Antibody substitutions against a staphylococcal LSM domain protein

The target was an LSM domain protein from Staphylococcus: MYLYDYIGKNVKVETNDGRTFEGRAIGVDDDDDNESGYYSLNIKLNKKDNFIIDLDEPEITSIEIIN

The starting antibody Fv, numbered sequentially along each chain, was: VH: QVQLQQSGPELVRPGVSVKISCKGSGYNFAGYLLHWVKQSHAESLEWIGVIIPVDGEANYNQKFKDKATMTVDISSSTAYLELARLTSEDSAIYYCARPTVIGMAFAYWGQGTLVTVSS VL: DIVMTQTPKFLLVSAGDKVTITCKASQSVKQYVTWYQQKPGQSPKLLIYYAKTRAAGVPDRFTGSGYGTDFTFTISTVQAEDLAVYFCQQRKERPPTFGGGTKVEIK

The predicted pose of the binder on its target:
């Protein structure tokens, strides 16, 4: 639910396995649409690659808005 | 370490406004959402809203839309809650709160600001 | 708004007793329930999130369970320092809403 506040923001996200992702939050998948049953955040990682990752809310241990 | 330090208690008359503050330290203030919560008595907590410091965008609980105004000053790492046209029903402790490093639960709370509206 | 109905309102217990507190949501909130502890004169403290996950540093005697509409918070062997008001909160939908609180006192 609260992941919607990050849409349109540049973010730095840390995950529970210690990885860090930086990119633009471009969307949120509803928890009813996900196999996991959680909200998930869609992040566009690289301007060149158009690569989009999808992180379930419980995987996220930190989310920071960056300029 | 993350700290949220709130302004001191306020004793005010009905019908006026009050503005309370919450200073964040020990983290990148602009990068994290900040929430406000009202505690009217020991067993009554209500969410007021959330503000995004980087652009000042706020989302309010509809109940407080005409009562509360949230703002931020990034240069001082300080958020503000203004309460308008105070009545005795606005007497409460007001908290600022920041989400945890794990998801969206409120792990970091200010110490609270007591607002007393006296007749 | 989703109403969180928390019971009981008050418990007077002895040290070592088991404390059980329930919250019922007016519609499904899945696993999105948080439990807070508020000791006298203090701000709320996060104990449990996602219904059953303990926050860092929270003792094992505090547990949570549930999914959907029915949630339970338990203190297995209550200690004197557990004197507090306990709140559930749903965060599935905005506005997030709190239960009415349970005051736990130790005789």
């Amino acid at each position: 639910m609260y992941l919607y506040d990050y849409i349109g923001k540049n973010v730095k996200v840390e995950t529970n396995d210690g990885r860090t992702f930086e990119g633009r939050a471009i969307g949120v998948d509803d928890d009813d649409d996900n196999e996991s049953g959680y909200y998930s955040l869609n992040i566009k990682l690289n301007k060149k690659d158009n690569f989009i990752i999808d992180l379930d809310e419980p995987e996220i241990t930190s989310i920071e808005i960056i300029n | 370490q993350v700290q949220l330090q709130q302004s001191g208690p306020e004793l005010v008359r009905p019908g006026v406004s009050v503005k309370i503050s919450c200073k964040g330290s020990g983290y990148n203030f602009a990068g994290y959402l900040l929430h406000w919560v009202k505690q009217s008595h020991a067993e009554s907590l209500e969410w007021i809203g959330v503000i995004i410091p980087v652009d000042g965008e706020a989302n309010y609980n509809q109940k407080f839309k005409d009562k509360a105004t949230m703002t931020v000053d990034i240069s001082s790492s300080t958020a503000y809650l203004e309460l308008a046209r105070l009545t005795s029903e606005d007497s409460a402790i007001y908290y600022c709160a920041r989400p945890t490093v794990i998801g969206m639960a409120f792990a970091y709370w200010g110490q609270g600001t007591l607002v007393t509206v006296s007749s | 708004d989703i109403v969180m109905t928390q019971t009981p309102k008050f418990l007077l217990v002895s040290a070592g007793d088991k404390v059980t507190i329930t919250c019922k949501a007016s519609q499904s909130v899945k696993q999105y329930v948080t439990w807070y502890q508020q000791k006298p004169g203090q701000s709320p403290k996060l104990l449990i999130y996602y219904a059953k996950t303990r926050a860092a540093g929270v003792p094992d005697r505090f547990t949570g369970s549930g999914y959907g509409t029915d949630f339970t918070f338990t203190i297995s062997t209550v200690q004197a320092e557990d004197l507090a008001v306990y709140f559930c909160q749903q965060r599935k939908e905005r506005p997030p809403t709190f239960g009415g609180g349970t005051k736990v006192e130790i005789k």

All structures and binding outcomes here came from computational prediction, not measurement.

The first candidate, heavy N28Q, was predicted to preserve binding. In CDR-H1, asparagine had hydrogen-bonded to target E64, whereas the longer glutamine only rested against it. That bond appeared dispensable, and the starting sequence remained the working design.

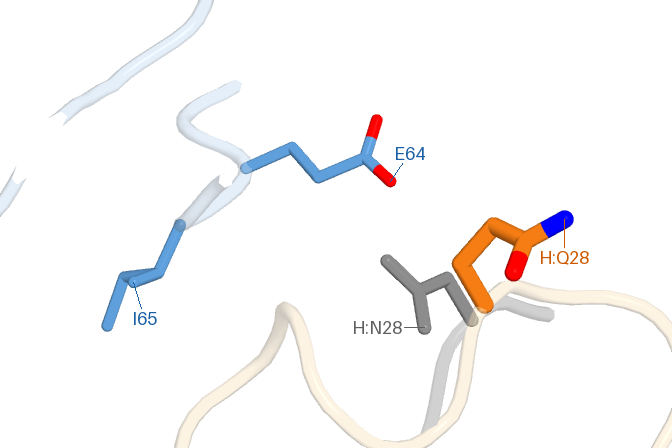
Heavy N28Q beside target E64 and I65, with the old side chain gray, the new one orange and target residues blue. Each close-up shows one of several predicted models, with close polar atoms joined by dashes; the text counts only contacts that most of the models share.

The candidate bearing heavy P99L + heavy I102P + light K92R far outperformed the working design in prediction and replaced it. In CDR-H3, L99 packed against target Y2, where proline had made no steady contact, while P102 remained marginal. In CDR-L3, lysine had only grazed the target, but R92 formed salt bridges with target D31 and D32 and a backbone hydrogen bond to Y39. Both the hydrophobic packing and the charge pairing plausibly helped, though their shares could not be separated.

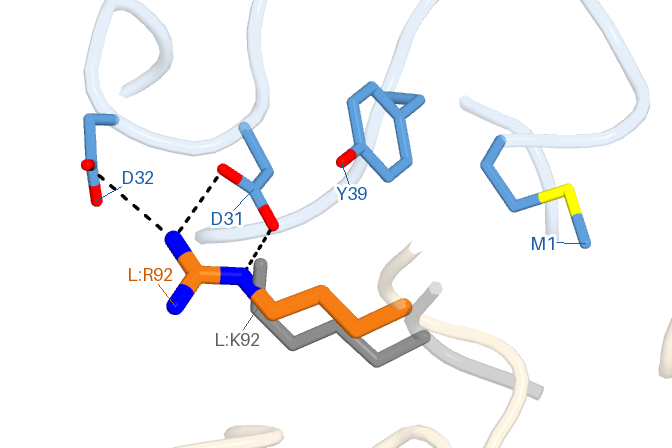
Light K92R near target M1, D31, D32 and Y39.

With light E93K, predicted binding improved, and the substitution was carried forward. Both residues merely brushed target M1. Elsewhere, heavy N59 gained a hydrogen bond to target D5 and light Y32 lost one to target D31. Direct contacts explained little, but exchanging a negative charge for a positive one probably suited this acidic target.

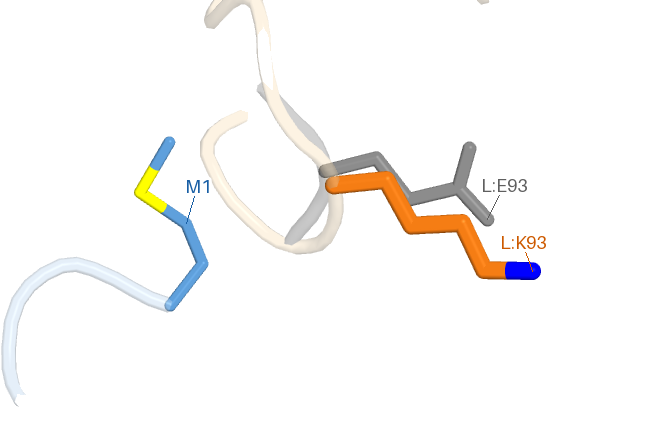
Light E93K next to target M1.

Heavy V101L + light K93R strengthened predicted binding, and both entered the working design. Leucine kept valine's packing on target strand residues T61, S62 and I63 and extended it to I60. Arginine formed a salt bridge with target D30 that lysine had not made. Greater reach at either position could have accounted for the gain.

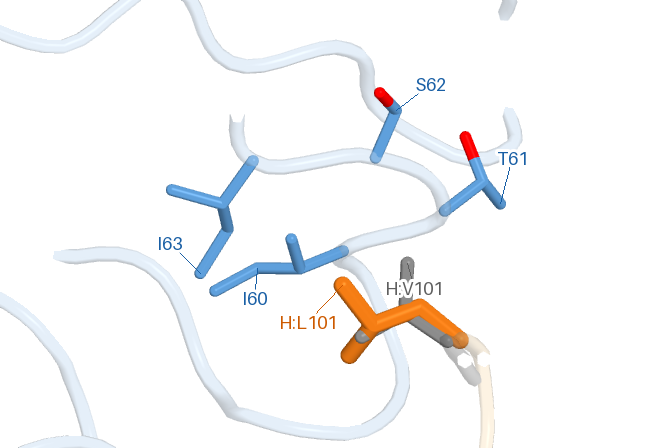
Heavy V101L against target I60, T61, S62 and I63.

The candidate carrying heavy L101R + light R91K fell far below the working design in prediction. Heavy R101 retained only target T61 from leucine's broad contact, and light K91 stayed on target Y2 but lost the salt bridge to target E57. Positive charge alone was evidently insufficient: position 101 seemed to suit a nonpolar side chain, and position 91 the reach of arginine.

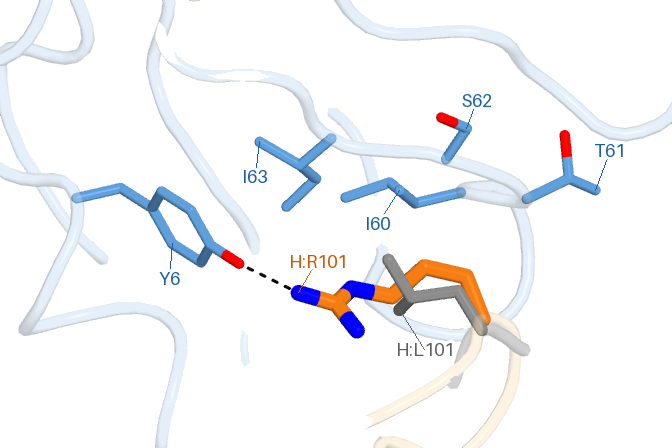
Heavy L101R with target Y6 and I60 through I63.

For light R94Y, modelled binding deteriorated. Tyrosine kept the packing on target M1 and added Y2, but replaced the salt bridge to target D5 with a hydrogen bond. The extra aromatic contact apparently did not repay the lost charge pair.

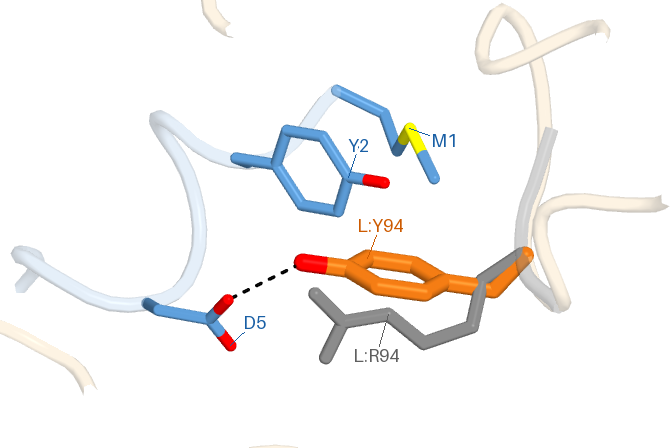
Light R94Y near target M1, Y2 and D5.

The predicted consequence of heavy Y32H + light Q31G + light P96V was weaker binding. Histidine still lay against target E64, and valine kept target Y2 while losing M1. Glycine gave up glutamine's hydrogen bond to the target G37 backbone and its packing on Y38, and neighboring light Y32 also lost its bond to G37. This loosening of CDR-L1 was a likely contributor, though it was not isolated.

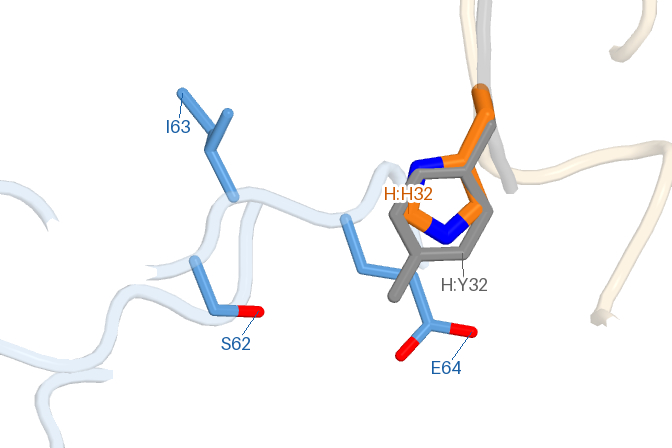
Heavy Y32H beside target S62, I63 and E64.

The candidate with heavy E57L + light Y50R + light R94S was predicted to underperform the working design by a wide margin. Heavy L57 lost the salt bridge to target K9, and light S94 the one to target D5. In CDR-L2, R50 kept target P58 but lost tyrosine's packing on Y38 and hydrogen bond to target E57. With losses spread across the interface, no single substitution could be blamed.

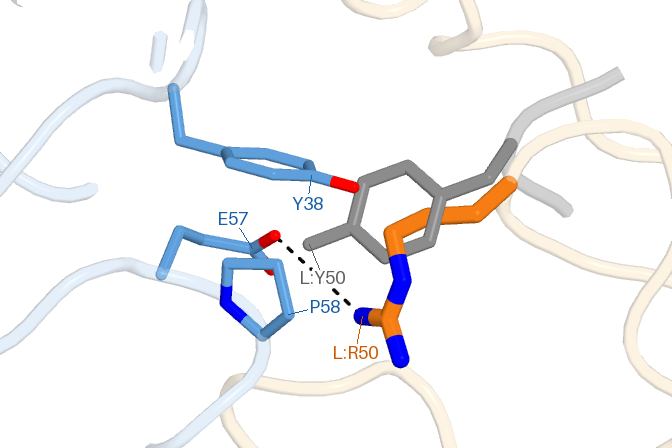
Light Y50R among target Y38, E57 and P58.

With heavy Y32K + heavy V54A + light Y32I, predicted binding declined. Lysine traded packing on target E64 for a hydrogen bond to the I63 backbone, and alanine scarcely reached target I65 and N67. Light Y32 had packed on target D31, Y38 and Y39 and hydrogen-bonded to the G37 and Y39 backbone; isoleucine kept only the Y39 packing. The smaller side chains probably covered these surfaces too thinly.

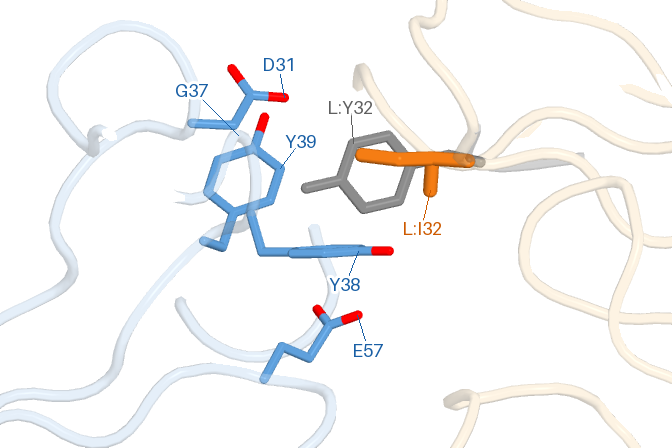
Light Y32I with target D31, G37, Y38, Y39 and E57.

Heavy D55T + heavy L99F left predicted binding about the same and was not adopted. Threonine touched target K9 without aspartate's salt bridge, while phenylalanine packed on target Y6 as well as Y2. Either both substitutions were tolerated, or the added packing offset the lost charge pair.

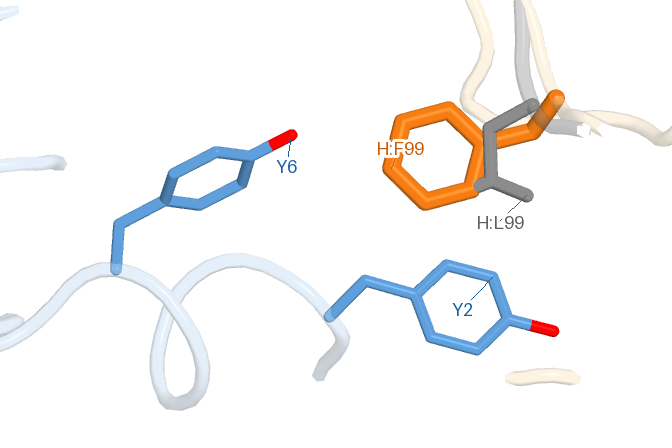
Heavy L99F against target Y2 and Y6.

The candidate bearing heavy M104S + light Q31I was modelled as far poorer than the working design. Methionine had packed against target Y2, L3 and E57, whereas serine made no steady contact, and light R91 also lost its salt bridge to target E57. Isoleucine dropped the hydrogen bond to target G37 and only grazed Y38. Emptying the space by the target's N-terminal helix was probably costly, as was weakening the hold on its loop.

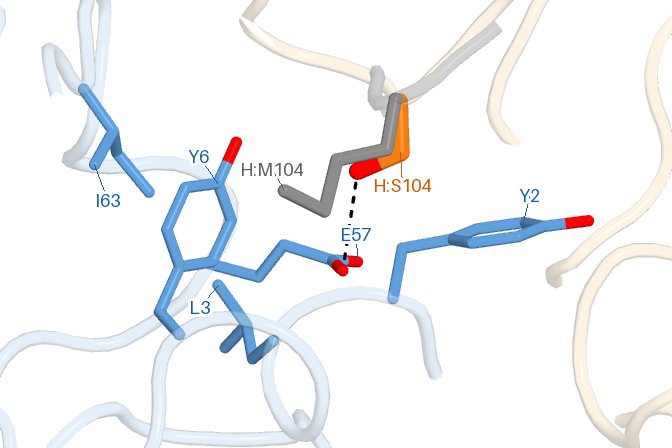
Heavy M104S with target Y2, L3, Y6, E57 and I63.

For heavy I52D + light Q89F, computed binding worsened. Aspartate kept contact with target K9 and added a salt bridge, while light position 89 remained barely within reach of target Y2. Heavy V54 lost its packing on target I65, and heavy L33 picked it up. The contacts did not clearly explain the decline, although another acid near heavy D55 and E57 may have crowded like charges.

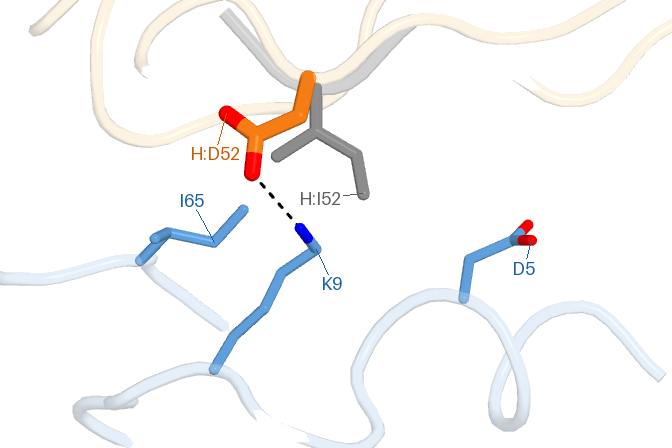
Heavy I52D near target D5, K9 and I65.

Heavy D55L + light Y50R greatly weakened predicted binding. Leucine packed on target K9 in place of a salt bridge. Arginine paired with target E57 this time, but again left Y38. Since the D55 bridge had been lost earlier with no net cost, and both Y50R candidates fared badly, removal of the tyrosine ring was the stronger suspect.

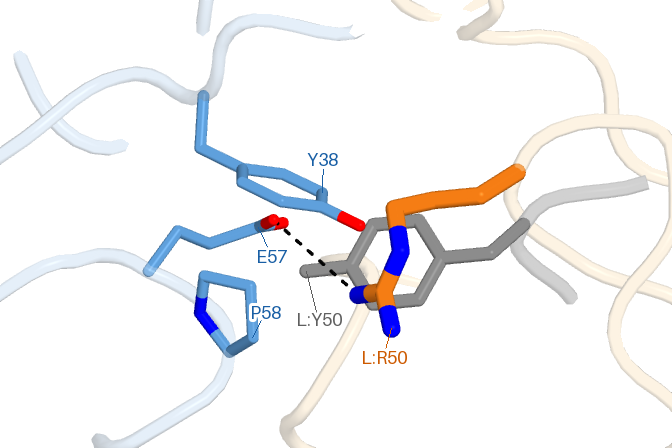
Light Y50R beside target Y38, E57 and P58.

The candidate carrying heavy G31I + heavy E57P + light P96L fell far short of the working design in prediction. No reliable bound arrangement emerged, so new contacts could not be read. Previously, heavy G31 had made a backbone-to-backbone hydrogen bond with target I65, heavy E57 had paired with target K9, and light P96 had packed on target M1 and Y2. Changing glycine and proline positions may have distorted the loops.

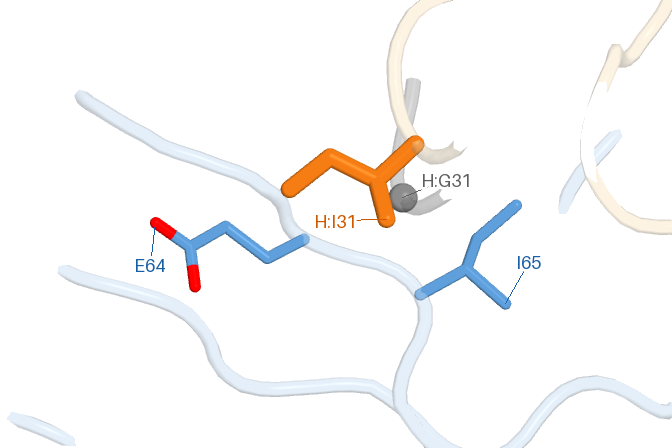
Heavy G31I near target E64 and I65.

With light R92Y, predicted binding dropped. Tyrosine kept the backbone hydrogen bond to target Y39 and packed on that residue, but lost the salt bridges to target D31 and D32. This single substitution suggested that the acidic patch valued arginine's charge above aromatic packing.

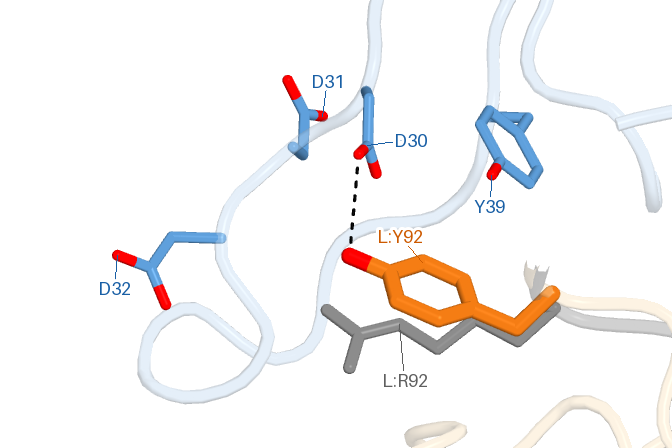
Light R92Y with target D30, D31, D32 and Y39.

The predicted consequence of heavy G31T + heavy L99R was much weaker binding. Again the complex could not be placed with confidence. A branched side chain may have obstructed the close backbone approach of G31 to target I65, consistent with the G31I candidate. Arginine also put a charge where leucine had packed on target Y2, so either substitution could have been responsible.

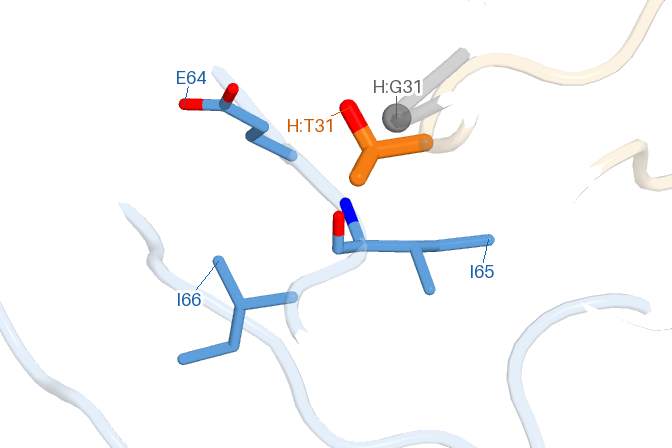
Heavy G31T, laid onto the working design's pose, near target E64, I65 and I66.

The candidate bearing heavy M104F + light Y32W + light R92M trailed the working design by far in prediction. Phenylalanine kept methionine's contacts and added target Y6. Tryptophan retained tyrosine's packing and hydrogen-bonded to target D31, but lost the bonds to the G37 and Y39 backbone. Light M92 lost the salt bridges to target D31 and D32 and the bond to Y39. The larger rings apparently could not compensate, and may themselves have fitted poorly.

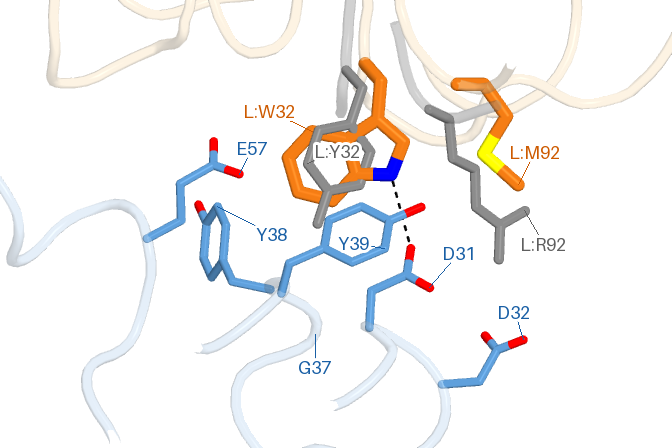
Light Y32W + light R92M among target D31, D32, G37, Y38, Y39 and E57.

The best design carried heavy P99L + heavy V101L + heavy I102P + light K92R + light E93R. It had a confidently modelled interface and was predicted to bind far better than the start: VH: QVQLQQSGPELVRPGVSVKISCKGSGYNFAGYLLHWVKQSHAESLEWIGVIIPVDGEANYNQKFKDKATMTVDISSSTAYLELARLTSEDSAIYYCARLTLPGMAFAYWGQGTLVTVSS VL: DIVMTQTPKFLLVSAGDKVTITCKASQSVKQYVTWYQQKPGQSPKLLIYYAKTRAAGVPDRFTGSGYGTDFTFTISTVQAEDLAVYFCQQRRRRPPTFGGGTKVEIK

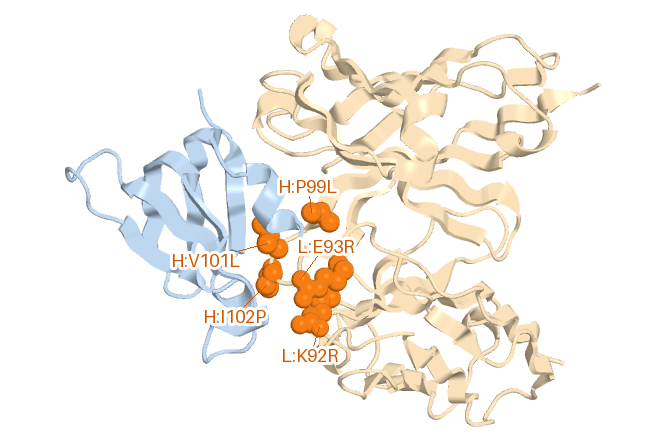
The final complex, with the target pale blue, the binder pale orange and side chains differing from the start as orange spheres.

Overall, the predictions favored arginines in CDR-L3 facing the target's acids: light R91 at target E57, R92 at D31 and D32, R93 at D30, and R94 at D5. Single substitutions supported positive charge at light 92, 93 and 94 most directly. They also favored nonpolar CDR-H3 side chains, with heavy L99 and M104 against target Y2 and heavy L101 along target I60 to I63.

On evidence from combined substitutions, the predictions favored keeping light Q31, Y32 and Y50 around target G37 to Y39, glycine at heavy 31 against the target I65 backbone, and heavy E57 opposite target K9. Heavy 28, and possibly heavy 55, allowed some latitude. They disfavored trading the light-chain salt bridges for packing, placing charges at heavy 52, 99 or 101, shrinking heavy M104, and adding a branched side chain at heavy 31.